# Redesigning a minibinder for an Anaeramoeba protein

The target was the P53 and DNA damage-regulated protein of Anaeramoeba flamelloides, or possibly one domain of it. Its binding site combined largely hydrophobic strands with flanking helices rich in polar and charged residues.

Target sequence: MDPKVKNYLCNIEQLAEEVLTEKQQIIDFDKKRQSNHESLAKLTKKKKLLENNRKIWLCLGDFFMKVESKKAVELIKTDQKQFDSEIKNLNTSIKKKSQEIFKLQGKANLVAGFNLKPIDQNITRPLKLDK

Starting binder, 68 residues: DEEDEADDDEIDDDDAELFVNVNFTSEESIEALKEFVKEEMDDDDVDEEERRALELMLELFEQRLRRQ

Here is the predicted structure of the unmutated complex.
């Protein structure tokens, strides 16, 4: 095997592993974002509770904490912004790595005389997260 | 759009506590919760049992920040 082709294939494999890891990170962040979105919807439906700034119970997994409803909304929105930013950064990273994978695949094909199979499209396909 | 949800005058006429599950992971949100706990501790009506509970909450928030 041509040493250049072997190097291209090794780099493709490493990038593909990173893409899969980043896709799983997006899934994990999106699950948390969706759960917080449902909690935010519950709060915003209670308009008089919000207008009067009534206290509510936040369930934080390990314990409960009673906070003013407007403060709770503010805190949830802050975390939603961070989830949005993390997912955006991961999608950008995946796009760049997917473009590099295709570039390396093309180089390997030119050197090896076009006998290489294309990488699995599921790895380079963007995640469909409609929000 | 006068037909928005009638959440205030619905059959829900009790004072049932509202519970909301939240995933707080940002440092900003956790620091804000810590400040809220510290403000509760400054209340002059806080007894020793409440103070211990509030101190435990502060320690749990600190642990979450360190688990980054």
């Amino acid at each position: 095997m041509d040493p250049k082709v072997k190097n291209y294939l090794c780099n493709i494999e490493q990038l593909a592993e990173e893409v899969l890891t980043e896709k799983q990170q997006i899934i994990d962040f999106d699950k948390k974002r969706q759960s917080n979105h449902e909690s935010l919807a519950k709060l915003t439906k209670k308009k008089k509770l919000l207008e009067n700034n009534r206290k509510i119970w936040l369930c934080l997994g390990d314990f409960f904490m009673k906070v003013e409803s407007k403060k709770a909304v503010e805190l949830i929105k802050t975390d939603q912004k961070q989830f949005d930013s993390e997912i955006k950064n991961l999608n950008t990273s995946i796009k760049k790595k997917s473009q590099e994978i295709f570039k390396l695949q093309g180089k390997a094909n030119l050197v090896a005389g076009f006998n290489l199979k294309p990488i699995d499209q599921n790895i380079t396909r963007p995640l469909k997260l409609d929000k | 759009d006068e037909e928005d949800e009638a959440d205030d005058d619905e059959i829900d006429d009790d004072d049932a506590e509202l519970f909301v599950n939240v995933n707080f992971t940002s440092e900003e949100s956790i620091e804000a919760l810590k400040e809220f706990v510290k403000e509760e501790m400054d209340d002059d009506d806080v007894d020793e049992e409440e103070r211990r509970a509030l101190e435990l909450m502060l320690e749990l928030f600190e642990q979450r920040l360190r688990r980054q």

Binder residues 18–22 ran alongside the target strand at W57 and C59, joined by backbone hydrogen bonds. The following loop reached target D79, while the binder's second and third helices covered target F63, M65 and V67.

Every structure and every effect on binding here was computed, not measured. Each mutant was built on the best design so far, called the working design, and compared with it.

## F19R+F24M+A32I

The predicted verdict on F19R+F24M+A32I was weaker binding. Binder F19 had rested on target W57 and F64, binder F24 had nestled among target L58, L60, L75 and I76, and binder A32 had only grazed the site. The mutant could not be placed reliably. Losing aromatic packing was a plausible cause, but no mutation was tested alone.

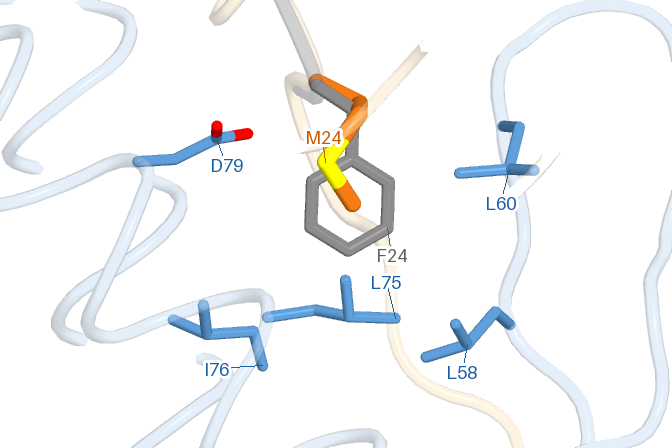
F24M beside target L58, L60, L75, I76 and D79, with the old side chain gray, the new one orange and target residues blue. The close-ups each come from a single predicted structure, whose polar contacts are dashed; the text counts only contacts that most of the models share.

## R64K

With R64K present, the binder's hold was expected to stay about the same. Arginine had formed a salt bridge with target D62 and a hydrogen bond to the backbone of target L60. Lysine made no lasting contact, suggesting those links were dispensable.

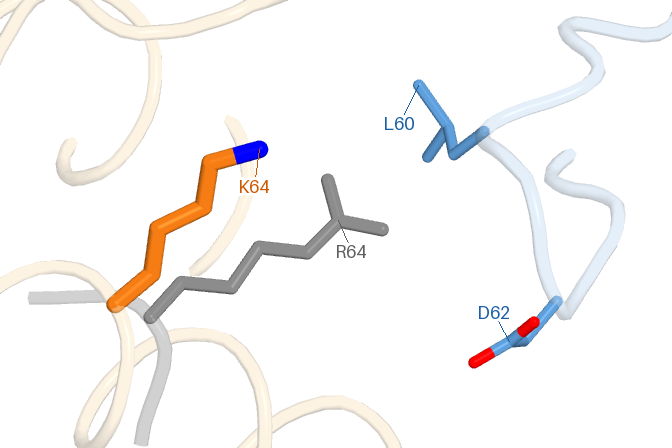
R64K near target L60 and D62.

## N23L

Carrying N23L, the binder was predicted to bind much like the working design. Leucine still touched target K32 but gave up hydrogen bonds to target S35 and N36. Binder S29 also lost its bond to target L75, while binder V20 gained packing against target I56, perhaps compensating.

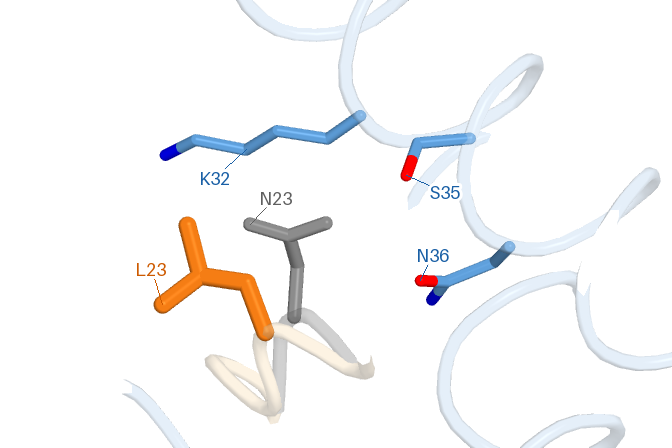
N23L beside target K32, S35 and N36.

## D8E

On this prediction, D8E made little difference. The aspartate had only brushed target K48, and the longer glutamate kept the charge without finding a steady partner.

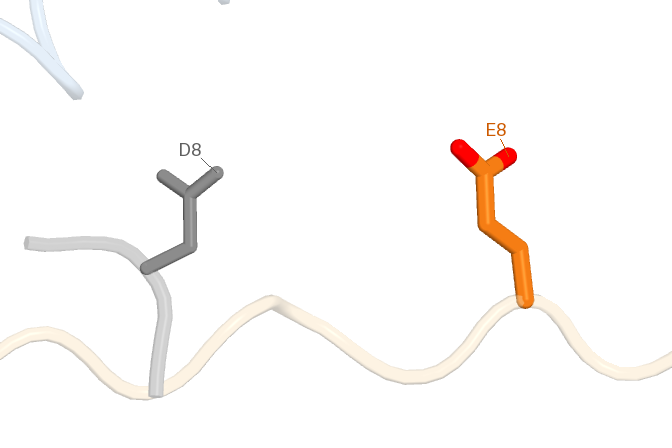
D8E, with the old binder laid onto the new pose and no target residue close enough to draw.

## E28N

E28N was computed to destabilize binding. Glutamate, in the binder's second helix, had leaned on target T78, and the mutant had no dependable pose. Asparagine is shorter and less favorable in helices, either of which might have mattered.

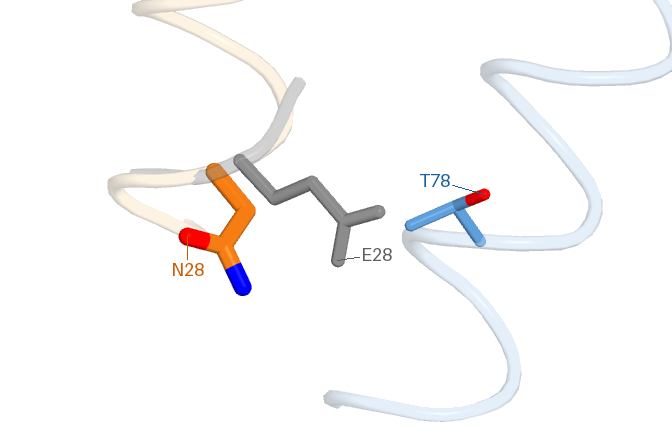
E28N beside target T78.

## L18T

With L18T in place, the modelled grip held steady. Threonine preserved the backbone pairing with target W57 and the packing against target L49 and I56. It added contact with target K46, including a hydrogen bond, which may have offset its smaller hydrophobic surface.

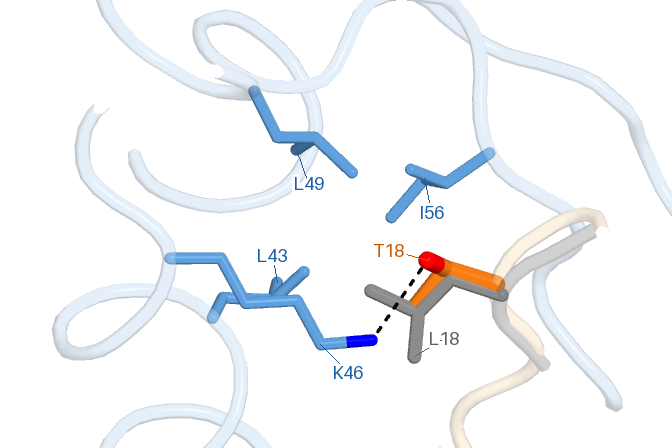
L18T among target L43, K46, L49 and I56.

## D7E+F19Y+E27R

The binder carrying D7E+F19Y+E27R roughly matched the working design in predicted binding. Tyrosine kept an aromatic ring against target W57 and F64, and a backbone hydrogen bond to target K42 appeared without evident benefit. Binder positions 7 and 27 had no persistent contacts before or after.

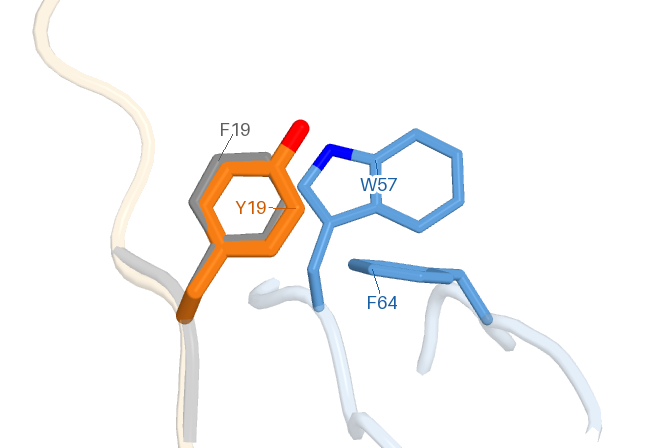
F19Y against target W57 and F64.

## D7E

Alone, D7E left predicted binding essentially unchanged. Neither acidic side chain engaged the target steadily from this loop position.

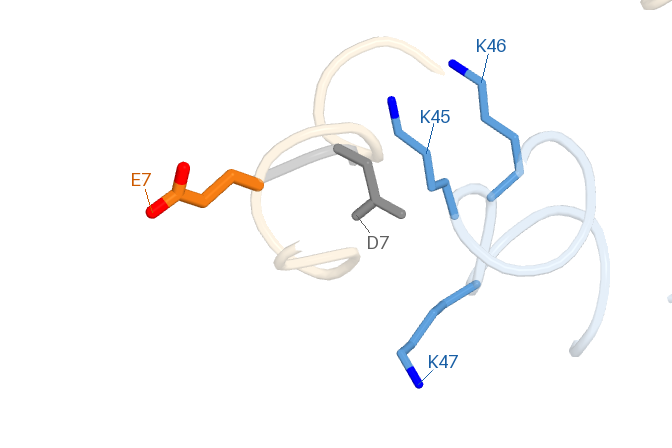
D7E near target K45, K46 and K47.

## S29R

The computed verdict on S29R was weaker binding. Serine had hydrogen-bonded to target D79 and the backbone of target L75. Arginine yielded no trustworthy pose, plausibly because it was too large for such a close approach between helices.

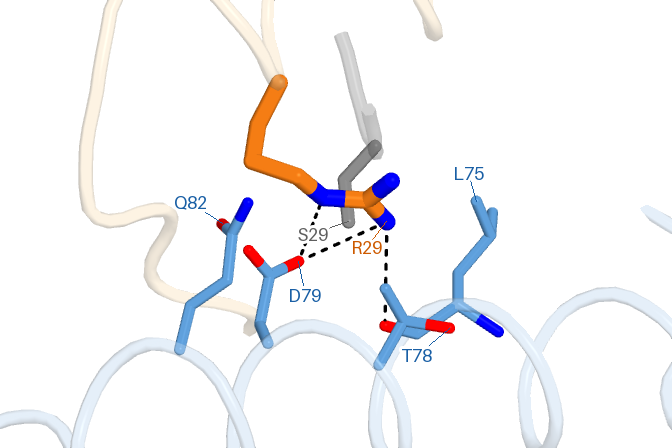
S29R beside target L75, T78, D79 and Q82.

## D8S+V22E+E28A

With D8S+V22E+E28A, the binder's hold was predicted to loosen. Binder V22 had paired with the backbone of target C59 and touched target I76, a hydrophobic setting ill suited to a charge. However, the mutant also replaced binder E28, which had met target T78, and the peripheral D8. Its placement was uncertain, and so was the cause.

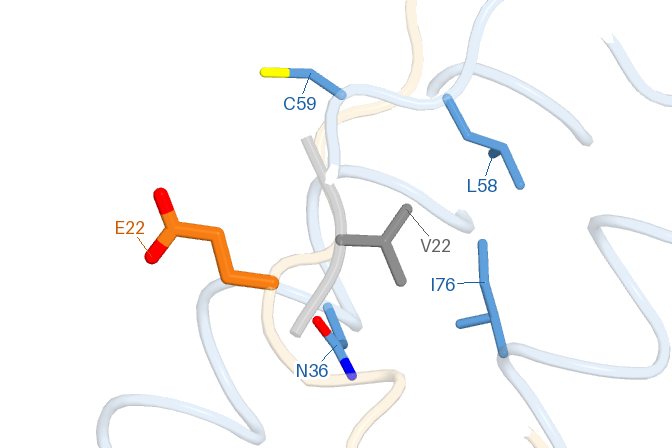
V22E laid onto the earlier design's pose, near target N36, L58, C59 and I76.

## L18Y+N21W+S26Y

Carrying L18Y+N21W+S26Y, the binder was expected to bind worse. Larger aromatics replaced binder L18 beside target L49 and I56, binder N21 beside target S39 and C59, and binder S26, which had hydrogen-bonded to target D79. No convincing pose emerged. Crowding or the missing serine bond could have been responsible.

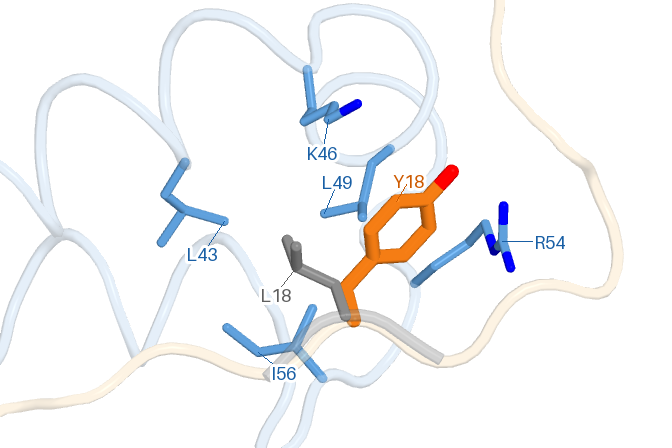
L18Y among target L43, K46, L49, R54 and I56.

## D15P

By the prediction, D15P made binding no different. Aspartate and proline both merely skimmed target R54, and the binder loop apparently tolerated the stiffer residue. The starting sequence remained the working design.

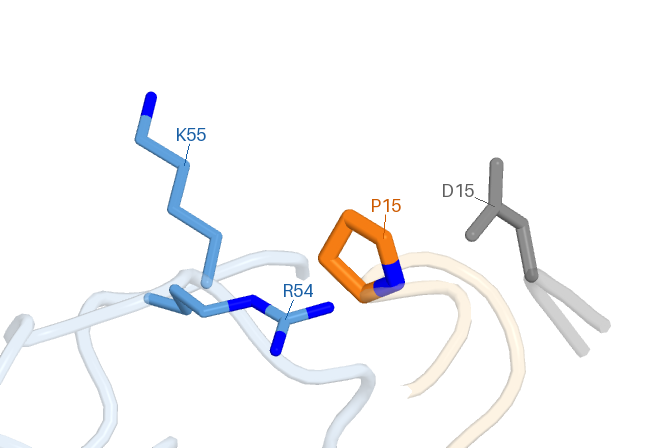
D15P near target R54 and K55, with the old binder laid onto the new pose.

## F36Y

F36Y was computed to stabilize binding and became the working design. The ring still lay against target M65 and V67, but now also met target E68 and hydrogen-bonded to it. Binder V20 gained contact with target I56 as well. Tyrosine probably suited this boundary, where a hydrophobic patch met an acidic partner for its hydroxyl.

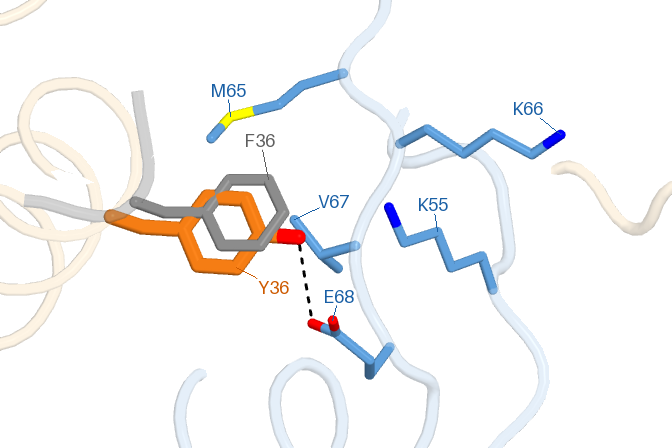
F36Y beside target K55, M65, K66, V67 and E68.

## I11V+S29L+Y36F

With I11V+S29L+Y36F, the predicted hold loosened sharply. The mutant lacked a reliable pose, and it removed the hydroxyls that linked binder S29 to target L75 and D79 and binder Y36 to target E68. Earlier single mutants suggested both mattered, whereas binder I11 had made no steady contact.

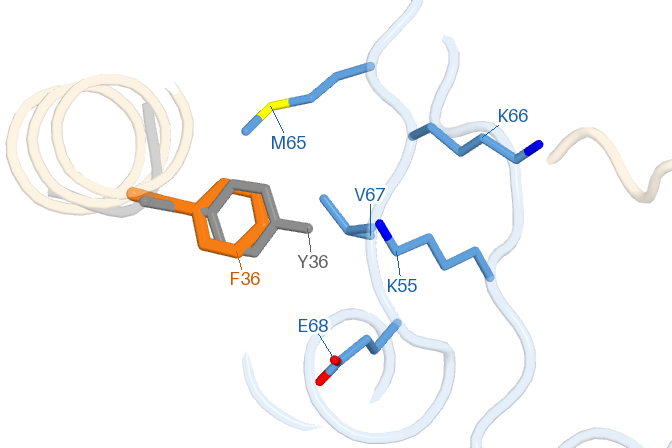
Y36F beside target K55, M65, K66, V67 and E68.

## D14K+N21Q+N23T

Carrying D14K+N21Q+N23T, the binder was predicted to bind worse than the working design. Binder position 14 lost its backbone hydrogen bond to target R54, which might also have repelled the new lysine. Binder Q21 kept the contacts with target S39 and C59, while binder T23 retained a backbone bond to target N36 but lost the side-chain bonds. Since N23L had shed those harmlessly, their loss alone seemed an unlikely explanation.

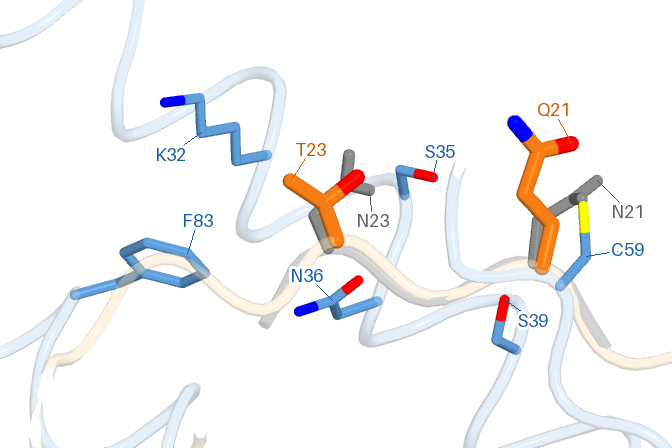
N23T and N21Q near target K32, S35, N36, S39, C59 and F83.

## D12I+L18F+F24L

On this prediction, D12I+L18F+F24L made binding far stronger, and all three joined F36Y in the working design. Binder I12 reached target K46, where aspartate had had no steady partner. Binder F18 kept leucine's contacts and extended across target K42, L43 and K46, lysines offering long hydrocarbon stems for packing.

The smaller binder L24 let go of target L58, while binder V22 gained target L58 and L60, and binder V20 lost target I56. Better overall hydrophobic fit was a likely explanation, though no single mutation could be credited.

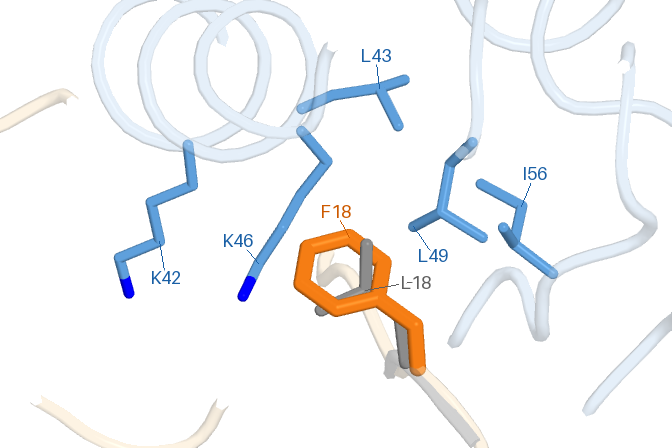
L18F among target K42, L43, K46, L49 and I56.

## E5A+V20I+M57F

E5A+V20I+M57F was computed to be strongly destabilizing for binding. Alanine removed a salt bridge to target K45, isoleucine traded target S39 for I56, and phenylalanine touched target M65 as well as F63. Elsewhere, binder V22, L24 and S29 lost contacts with target L60, I76 and L75, respectively, and binder E40 approached the like-charged target E68. The interface appeared to have shifted.

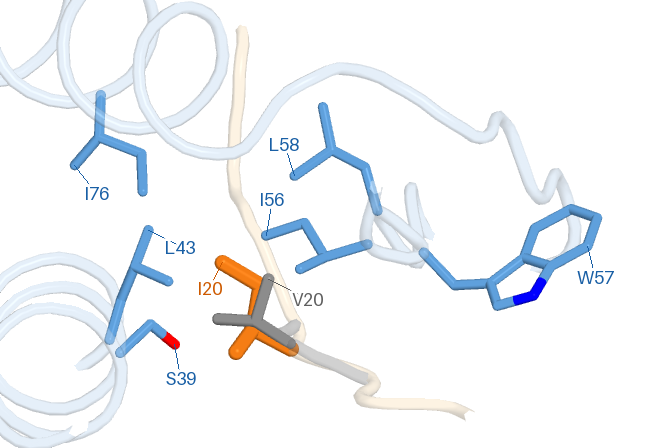
V20I among target S39, L43, I56, W57, L58 and I76.

## D8I+E39K+M57F

With D8I+E39K+M57F, the hold was expected to loosen greatly. Binder positions 8 and 39 had no stable contacts in either form. Binder F57 again added target M65, and binder V22, L24 and S29 suffered the same losses. That repetition suggested the rigid ring displaced other contacts, although M57F was never tested alone.

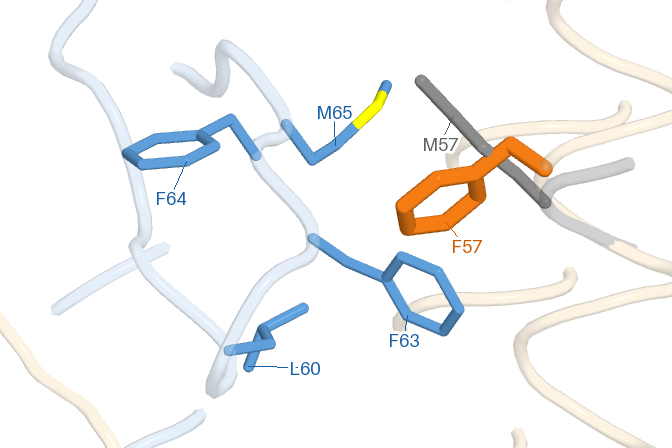
M57F beside target L60, F63, F64 and M65.

## The resulting design

The best design carried D12I+L18F+F24L+F36Y. It had a confidently modelled interface and was predicted to bind far better than the start.

Final sequence: DEEDEADDDEIIDDDAEFFVNVNLTSEESIEALKEYVKEEMDDDDVDEEERRALELMLELFEQRLRRQ

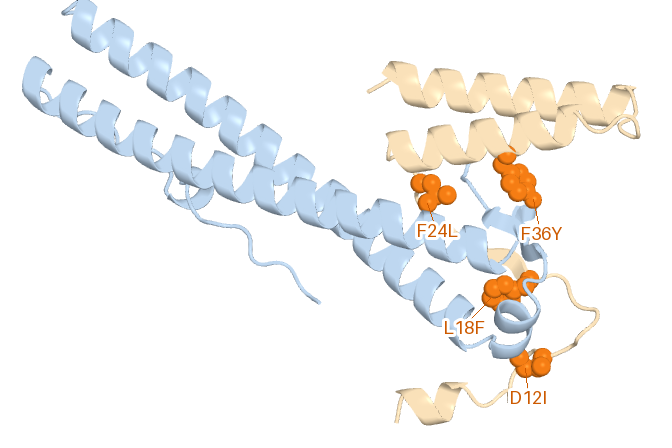
The final complex, with the target pale blue, the binder pale orange and side chains that differ from the start as orange spheres.

## What this target wants from a binder

The predictions favored a binder strand paired with target W57 and C59, surrounded by hydrophobic side chains: phenylalanine at binder position 18, an aromatic at 19, valines at 20 and 22, and leucine at 24. Binder I12, F18 and L24 were supported only as a set.

They also favored small hydrogen-bonding serines at binder positions 26 and 29 facing target D79, with firmer evidence for 29, and binder E28 against target T78. Binder Y36 supplied both a ring for target M65 and V67 and a hydroxyl for target E68. Flexible binder M57 covered target F63 alongside binder L60 and F61, which were never varied. The polar contacts of binder N23 and R64 appeared less important.

The predictions argued against bulk at binder position 29 and replacing binder E28. Less directly, they disfavored charge at binder positions 19 and 22 and phenylalanine at 57, where extra local packing came with losses elsewhere in the interface.